Designing a minibinder for a Bacteroidia fibronectin type-III domain-containing protein

The target is a fibronectin type-III domain-containing protein from Bacteroidia, possibly just one domain of it: MGNAKVSINFSSGKYSDEALGTKTNNIIENMERNPNFQSPTPSIQELRTANNNYIASLAKVEGGTKQDTVIKNNLRAIVEDMLQTLGGYVQTISGGDESIILSSGMDVNKKKSPVGQLPKPENLTVKPGDNKGAVILTCDVVPSASFYEFEYTEMPLTATPNWIQKTCTKRRLQLEGLISGKQYAFRVAGAGSDPSRIYSEIATSYIL

The starting binder has 80 residues: SSKSEEEILIELLEVLQEARKIVRKLIEEVPDIREEAKRSGGSEKEIQEIQEILQSLQQILEKVRKALIIVLVKLMEISS

Backbone model:
């Protein structure tokens, strides 16, 4: 089963009045007698009737009254409702297969591309936290990071330090329970779906 | 005093549009209700009954849309 999602945004922010009529006709043409979609809901004939009435109302708005605009807006709302319902049908039948969705003439939502290796975090800072043995770690935003992996270890660093990791969805984390008077090393990486990690420069601090 | 055909059709339009909005909102909520029933250990029969309610709401929405189109087409004819 695929992961593609049908776009059901048919609002005036995405489609002008004429563009919606044209898009709807394109969807009708792609779905009519399409073996992927044997029993669409609403039927393609019902959508065609609604869209033809909507297109007729567009012609009347030019040079028309406020009432003509109200009629057009209501017919547009019906077409949008029907397209949204049809998008749900297409989503279900396709099982998220992008090729099947596109065969309907409908768009897929841009899914967030899996980002590759995320960049090195900048400007990791260590400040005293709210309590004894606490520190606040902060770094600059890592673009496209879903979360942050903060790591710390007692100094001095060995060739193979034992980093203790704490994760956070924010670029700021308070660590507790560190030993007052000891020096610690800290680093951070932005994290997402890619398993690789690029760590910040190491920051050190003595714990209050 | 009597209302013109146009005034009657506008009143029908307003009522039918409110009905459409209500039924559409109900349809949007049923999947959440179905999932909550599954999480709460609902039986397959209970889940099927919720699905049947969804199908009934979809049929109602279809009928409301058809009535709306009739009213709107008639209003367009009057405004010609």

The site is a mostly helical face of the target. It combines the hydrophobic A50, V70, I71, L75, I78 and M82 with polar residues such as N53, Q67 and N74, the acidic E46 and D81, and the basic K60. The binder lays two helices against it. Every structure and verdict here comes from a computer prediction of the interface, with no laboratory measurement behind it.

Each candidate is built from the reference, the leading design at that moment, and compared with it. The starting binder is the first reference.

1. Problem: What does E62F, in the binder's second helix, do? Solution: The candidate ties with the reference in silico and is set aside. E62 sits against the target's E46, putting like charges together. F62 keeps the contact without the charge, but the binder's K66 loses its salt bridge to E46, so a gain and a loss may cancel.

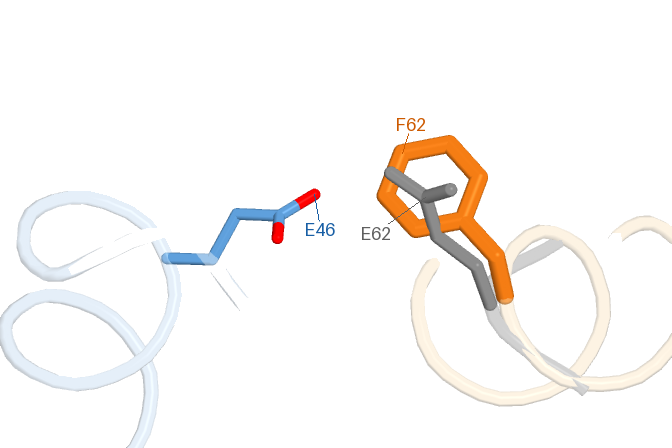
E62F beside the target's E46, with the old side chain in gray, the new one in orange and target residues in blue. In every panel, a dashed line is a polar contact in that particular model; only those that persist from model to model count as bonds in the text.

2. Problem: How do E62H and L72W fare together? Solution: They underperform by a wide margin, and the binder can no longer be placed reliably. L72 normally nestles among the target's I71, N74 and L75, where tryptophan may be too bulky. That is only a guess, since the histidine near E46 arrives with it.

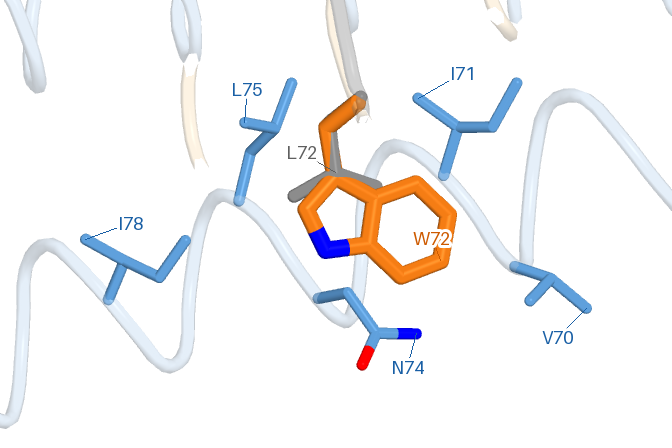
L72W with the target's V70, I71, N74, L75 and I78.

3. Problem: What happens with L13Y and R20F in the first helix? Solution: This candidate underperforms, and its position on the target is also uncertain. In the reference, L13 rests against the target's N74 and R20 forms a salt bridge with D81. Phenylalanine cannot pair with an acid, and tyrosine needs more room than leucine, so either could be responsible.

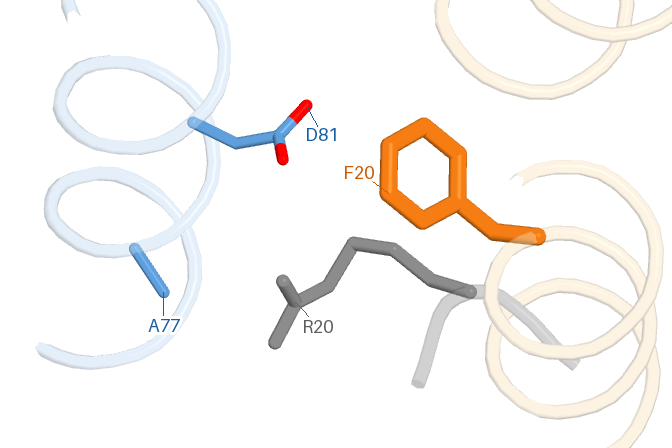
R20F with the target's A77 and D81.

4. Problem: What comes of pairing R24K with K66I? Solution: The pair outperforms the reference and replaces it. K24 keeps arginine's packing and salt bridge with the target's D81, though not its hydrogen bond to Q84. I66 gives up the salt bridge to E46 and only grazes that residue. These contacts do not explain the gain.

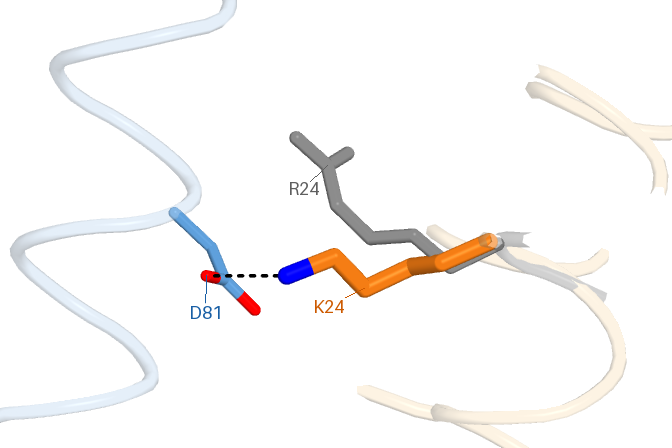
R24K near the target's D81, with the old binder laid onto the new pose.

5. Problem: How does the design respond to Q17K and I66K? Solution: It holds level in silico, so neither mutation stays. K17 leans on the target's N74 where glutamine made a hydrogen bond. K66 restores the salt bridge to E46, and the binder's R65 gains one with D81, while E62 loses its packing against E46. Extra charge pairs do not necessarily make a better candidate.

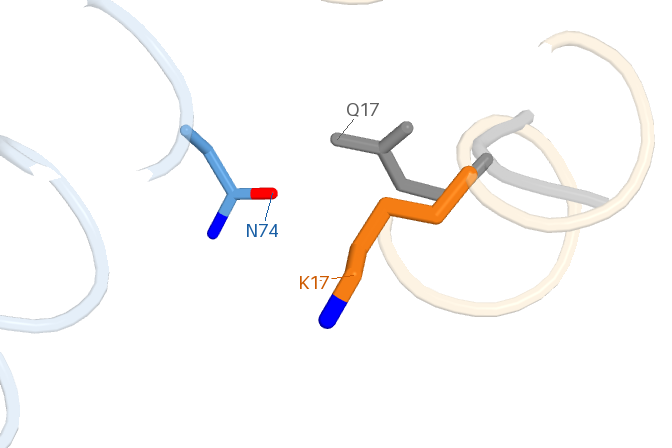
Q17K beside the target's N74.

6. Problem: Where do R20T and E62K leave the binder? Solution: They leave it about even with the reference, which stands. T20 loses the salt bridge to the target's D81, while K62 turns the like-charge pairing with E46 into an attraction. The binder's R65 also bridges to D81, but loses its packing against I78 and D81. The new charge pairs may offset the losses.

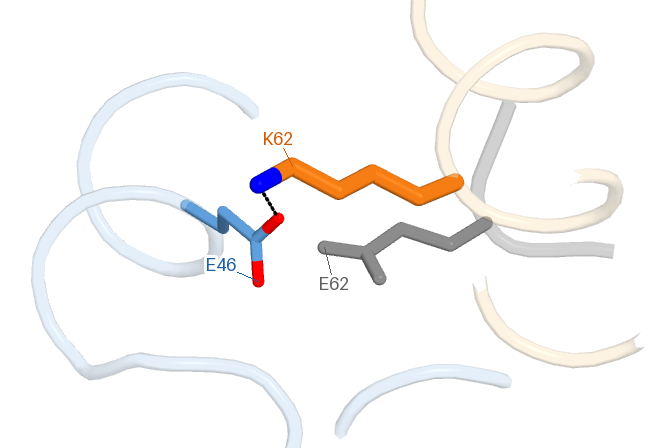
E62K beside the target's E46.

7. Problem: What is the effect of I10W, early in the first helix? Solution: It outperforms in silico and becomes the reference. I10 has no lasting contact with the target, whereas the broad ring of W10 reaches Q67, V70 and I71. Covering this partly hydrophobic surface probably explains the gain, which comes even though the binder's E6 loses its hydrogen bond to Q67.

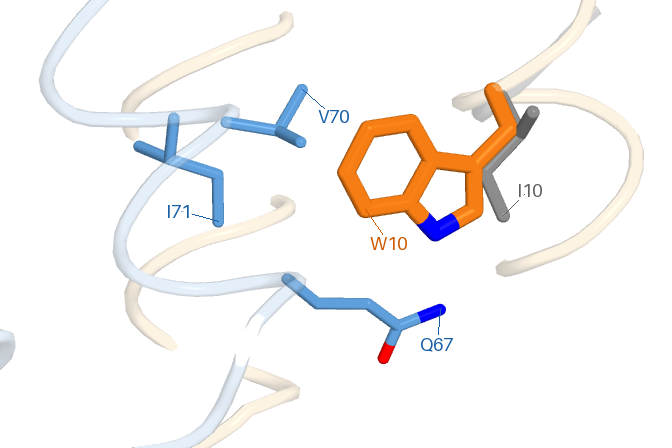
I10W with the target's Q67, V70 and I71.

8. Problem: How do D32K and R65L perform? Solution: Together they outperform the reference, and both carry forward. L65 keeps arginine's contacts with the target's I78, D81 and M82, but drops the hydrogen bonds to T85 and the D81 backbone. The binder's W10 also slips off I71. Leucine plausibly suits the greasy I78 and M82 better than a charged group does. Position 32 makes no consistent contact before or after, but its charge reversal could still contribute.

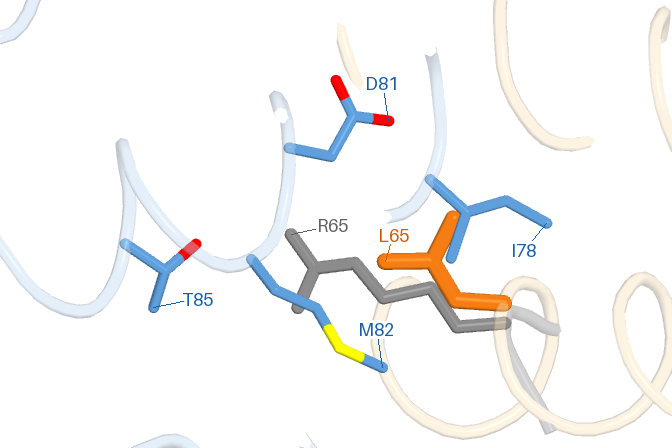
R65L with the target's I78, D81, M82 and T85.

9. Problem: What follows from Q17E and K24Y? Solution: The candidate underperforms badly. E17 loses the hydrogen bond to the target's N74 and only brushes it. Y24 hydrogen-bonds to Q84 but abandons D81, as does the binder's L65. The pair also makes the first helix more negative near an acidic residue, a likely cost that cannot be divided between the mutations.

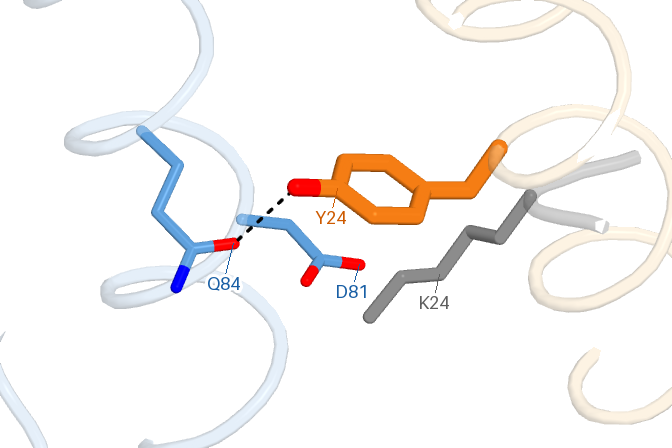
K24Y with the target's D81 and Q84.

10. Problem: What about E62D on its own? Solution: It makes no real difference in silico and is not kept. Aspartate is shorter than glutamate, but still holds a negative charge close to the target's E46. The chemistry of the encounter is essentially the same.

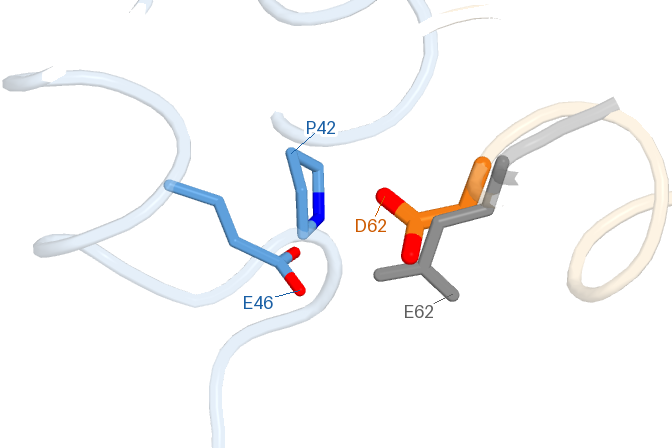
E62D with the target's P42 and E46.

11. Problem: What does Q17K do alone? Solution: The candidate matches the reference without displacing it. Lysine again exchanges the hydrogen bond to the target's N74 for simple packing. The binder's L13 loses touch with N74, and its M76 with L75. The hydrogen bond from position 17 appears dispensable, at least when lysine takes over.

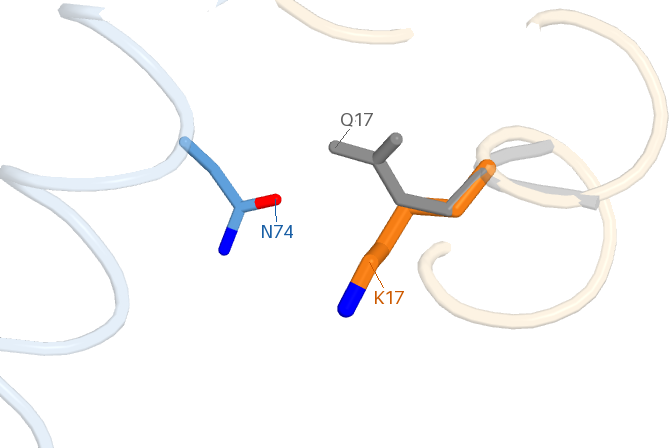
Q17K against the target's N74.

12. Problem: How does the combination of K24R and L65K fare? Solution: It underperforms sharply. R24 retains the salt bridge to the target's D81, though without the close packing. K65 touches D81 but leaves I78 and M82, and the binder's W10 regaining I71 does not make up for it. Losing that hydrophobic cover is the likelier cause, although position 24 may share the blame.

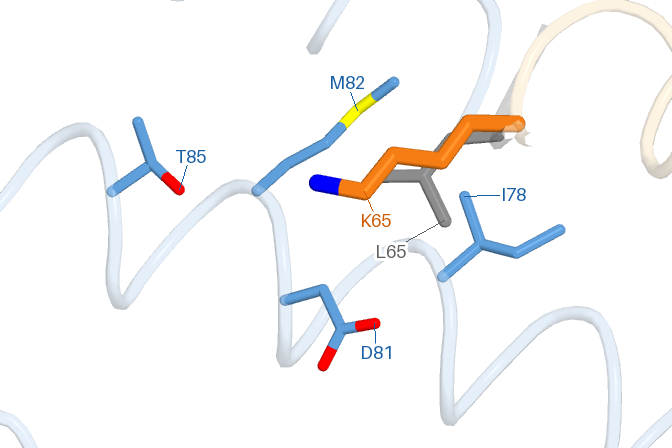
L65K with the target's I78, D81, M82 and T85.

13. Problem: What results from L13K and L65I? Solution: The candidate heavily underperforms the reference. The binder shifts, leaving K13 only skimming the target's V70 and N74, and I65 only skimming I78 and M82. Its K24 no longer rests against D81, nor its M76 against L75, although W10 reaches I71 and S80 hydrogen-bonds to K60. Isoleucine branches nearer the backbone than leucine and may fit poorly here, but the new charge at 13 could also drive the shift.

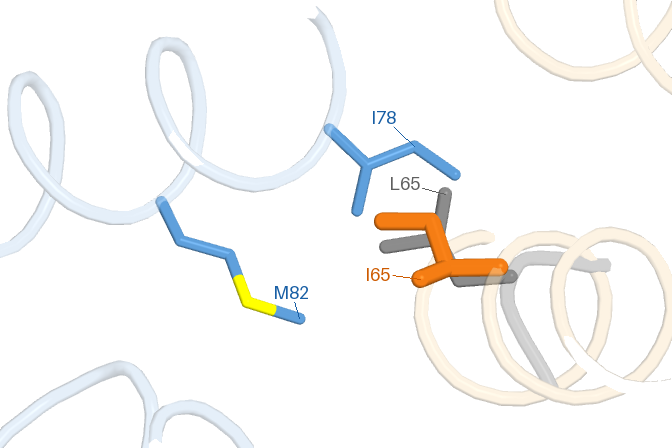
L65I with the target's I78 and M82, the old binder laid onto the new pose.

14. Problem: What do W10I and L13Y do together? Solution: In silico, they underperform severely. I10 gives up the target's Q67 and V70, while Y13 lies against N74 and adds a hydrogen bond to it. The second helix gains contact with E46, but its L68, L75 and M76 lose the target's I78, I71 and L75, respectively. The result fits the earlier benefit of tryptophan, though tyrosine at 13 may add a cost of its own.

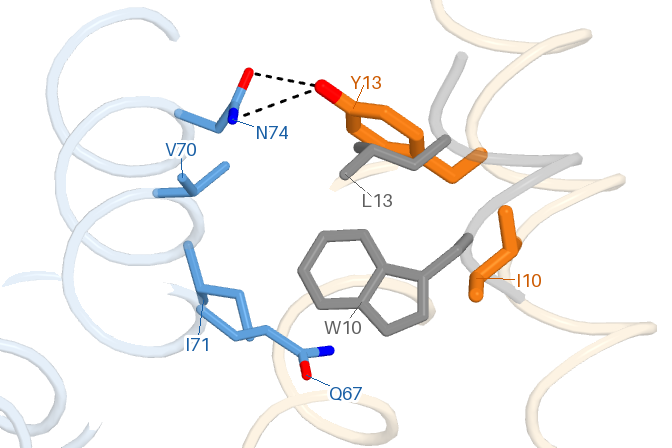
W10I and L13Y with the target's Q67, V70, I71 and N74.

15. Problem: How does R20G compare? Solution: It underperforms the reference. Glycine removes the salt bridge to the target's D81, and contacts from the binder's L13 to N74 and M76 to L75 also disappear. The bridge may not be the whole story, since the candidate with T20 and K62 loses it and holds level. Glycine's tendency to loosen helices could matter too.

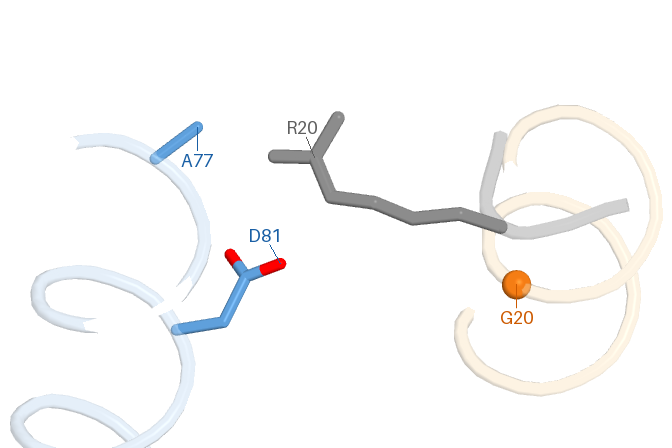
R20G with the target's A77 and D81.

16. Problem: What is the outcome of L65M with S80H, at the binder's C-terminus? Solution: This pair underperforms in silico. M65 still meets the target's I78 and D81 but misses M82, while the binder's W10 regains I71. Position 80 swaps a faint touch on K60 for one on D68. Poorer coverage of M82 is a plausible cause, though the histidine cannot be ruled out.

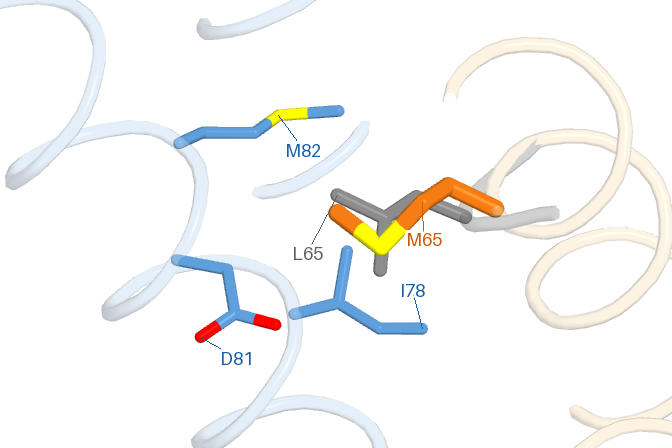
L65M with the target's I78, D81 and M82.

17. Problem: What does S80E do? Solution: It performs on a par with the reference and is dropped. A glutamate could in principle pair with the target's K60, but E80 only grazes it, just as serine does. The chain end may be too mobile to hold a salt bridge.

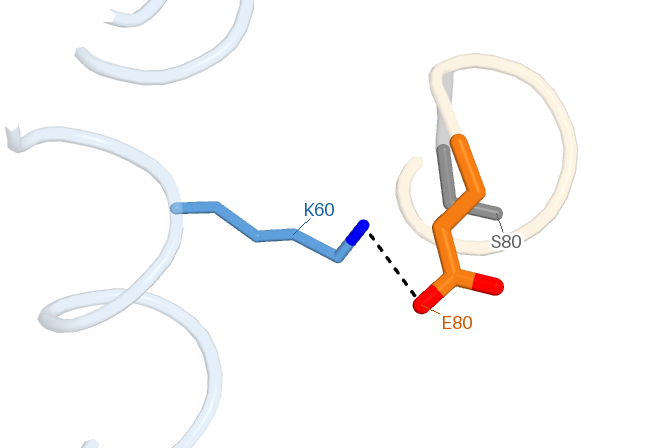
S80E near the target's K60.

18. Problem: How do E62I and K63A fare? Solution: They outperform in silico, giving a new reference. I62 removes the negative charge near the target's E46 and settles against P42 in a loop, while position 63 has no lasting contact as either residue. The binder's Q59 gains a hydrogen bond to T41, E6 regains one to Q67, and I66 closes on E46. Its L13 lets go of N74, and its M76 of L75. Since F62 brings no gain earlier, the fit against the loop may matter more than charge removal, and A63 may help indirectly.

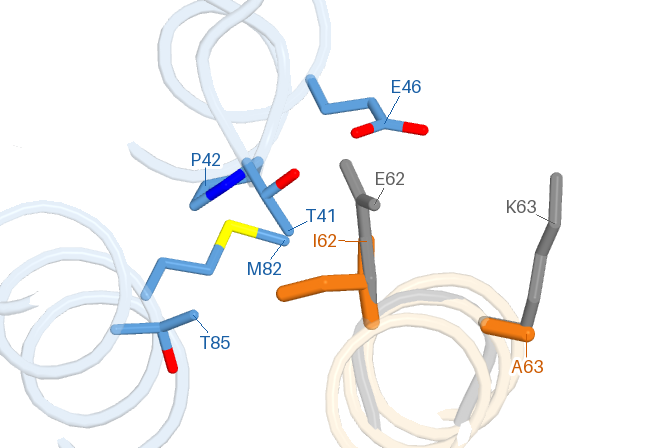
E62I and K63A with the target's T41, P42, E46, M82 and T85, the old binder laid onto the new pose.

This last candidate is the best overall. It carries I10W, R24K, D32K, E62I, K63A, R65L and K66I, far outperforms the starting binder in silico, and has a confidently predicted interface.

Its sequence is: SSKSEEEILWELLEVLQEARKIVKKLIEEVPKIREEAKRSGGSEKEIQEIQEILQSLQQILIAVLIALIIVLVKLMEISS

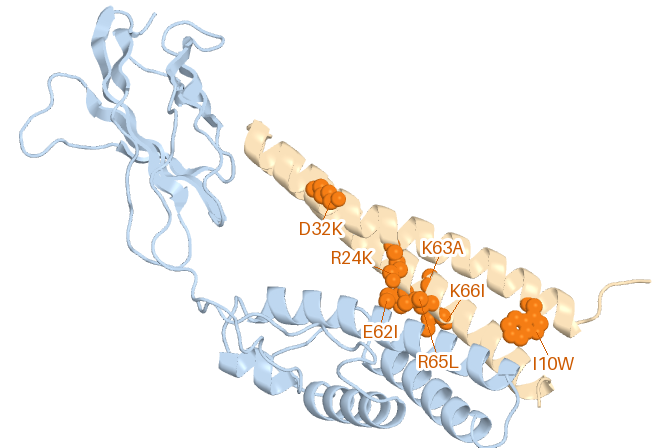
The whole final complex, with the target in pale blue, the binder in pale orange and side chains that differ from the start as orange spheres.

So what does this target want from a binder? The predictions favor a hydrophobic second helix along the center of the site. The binder's L65 covers the target's I78 and M82, I69 meets A50, N53 and I78, and L72 sits among I71, N74 and L75. Its V73, L75 and M76 extend that surface toward the target's N53, I71 and K60. Apart from L65, these residues are supported mainly by their modelled contacts. Shape seems to matter at 65, where candidates with lysine, isoleucine or methionine all underperform, though each carries another mutation.

Around this core, the predictions favor tryptophan at binder position 10 against the target's Q67 and V70, the one gain traced to a single mutation. They also favor positive side chains at 20 and 24 facing D81, and isoleucine at 62 against P42, tested together with A63. Position 17 accepts glutamine or lysine beside N74, position 80 accepts serine or glutamate, and a salt bridge to E46 appears optional.

The predictions argue against glycine at 20. With less certainty, because the mutations come in pairs, they also discourage tryptophan at 72, tyrosine or lysine at 13, and glutamate at 17 combined with tyrosine at 24.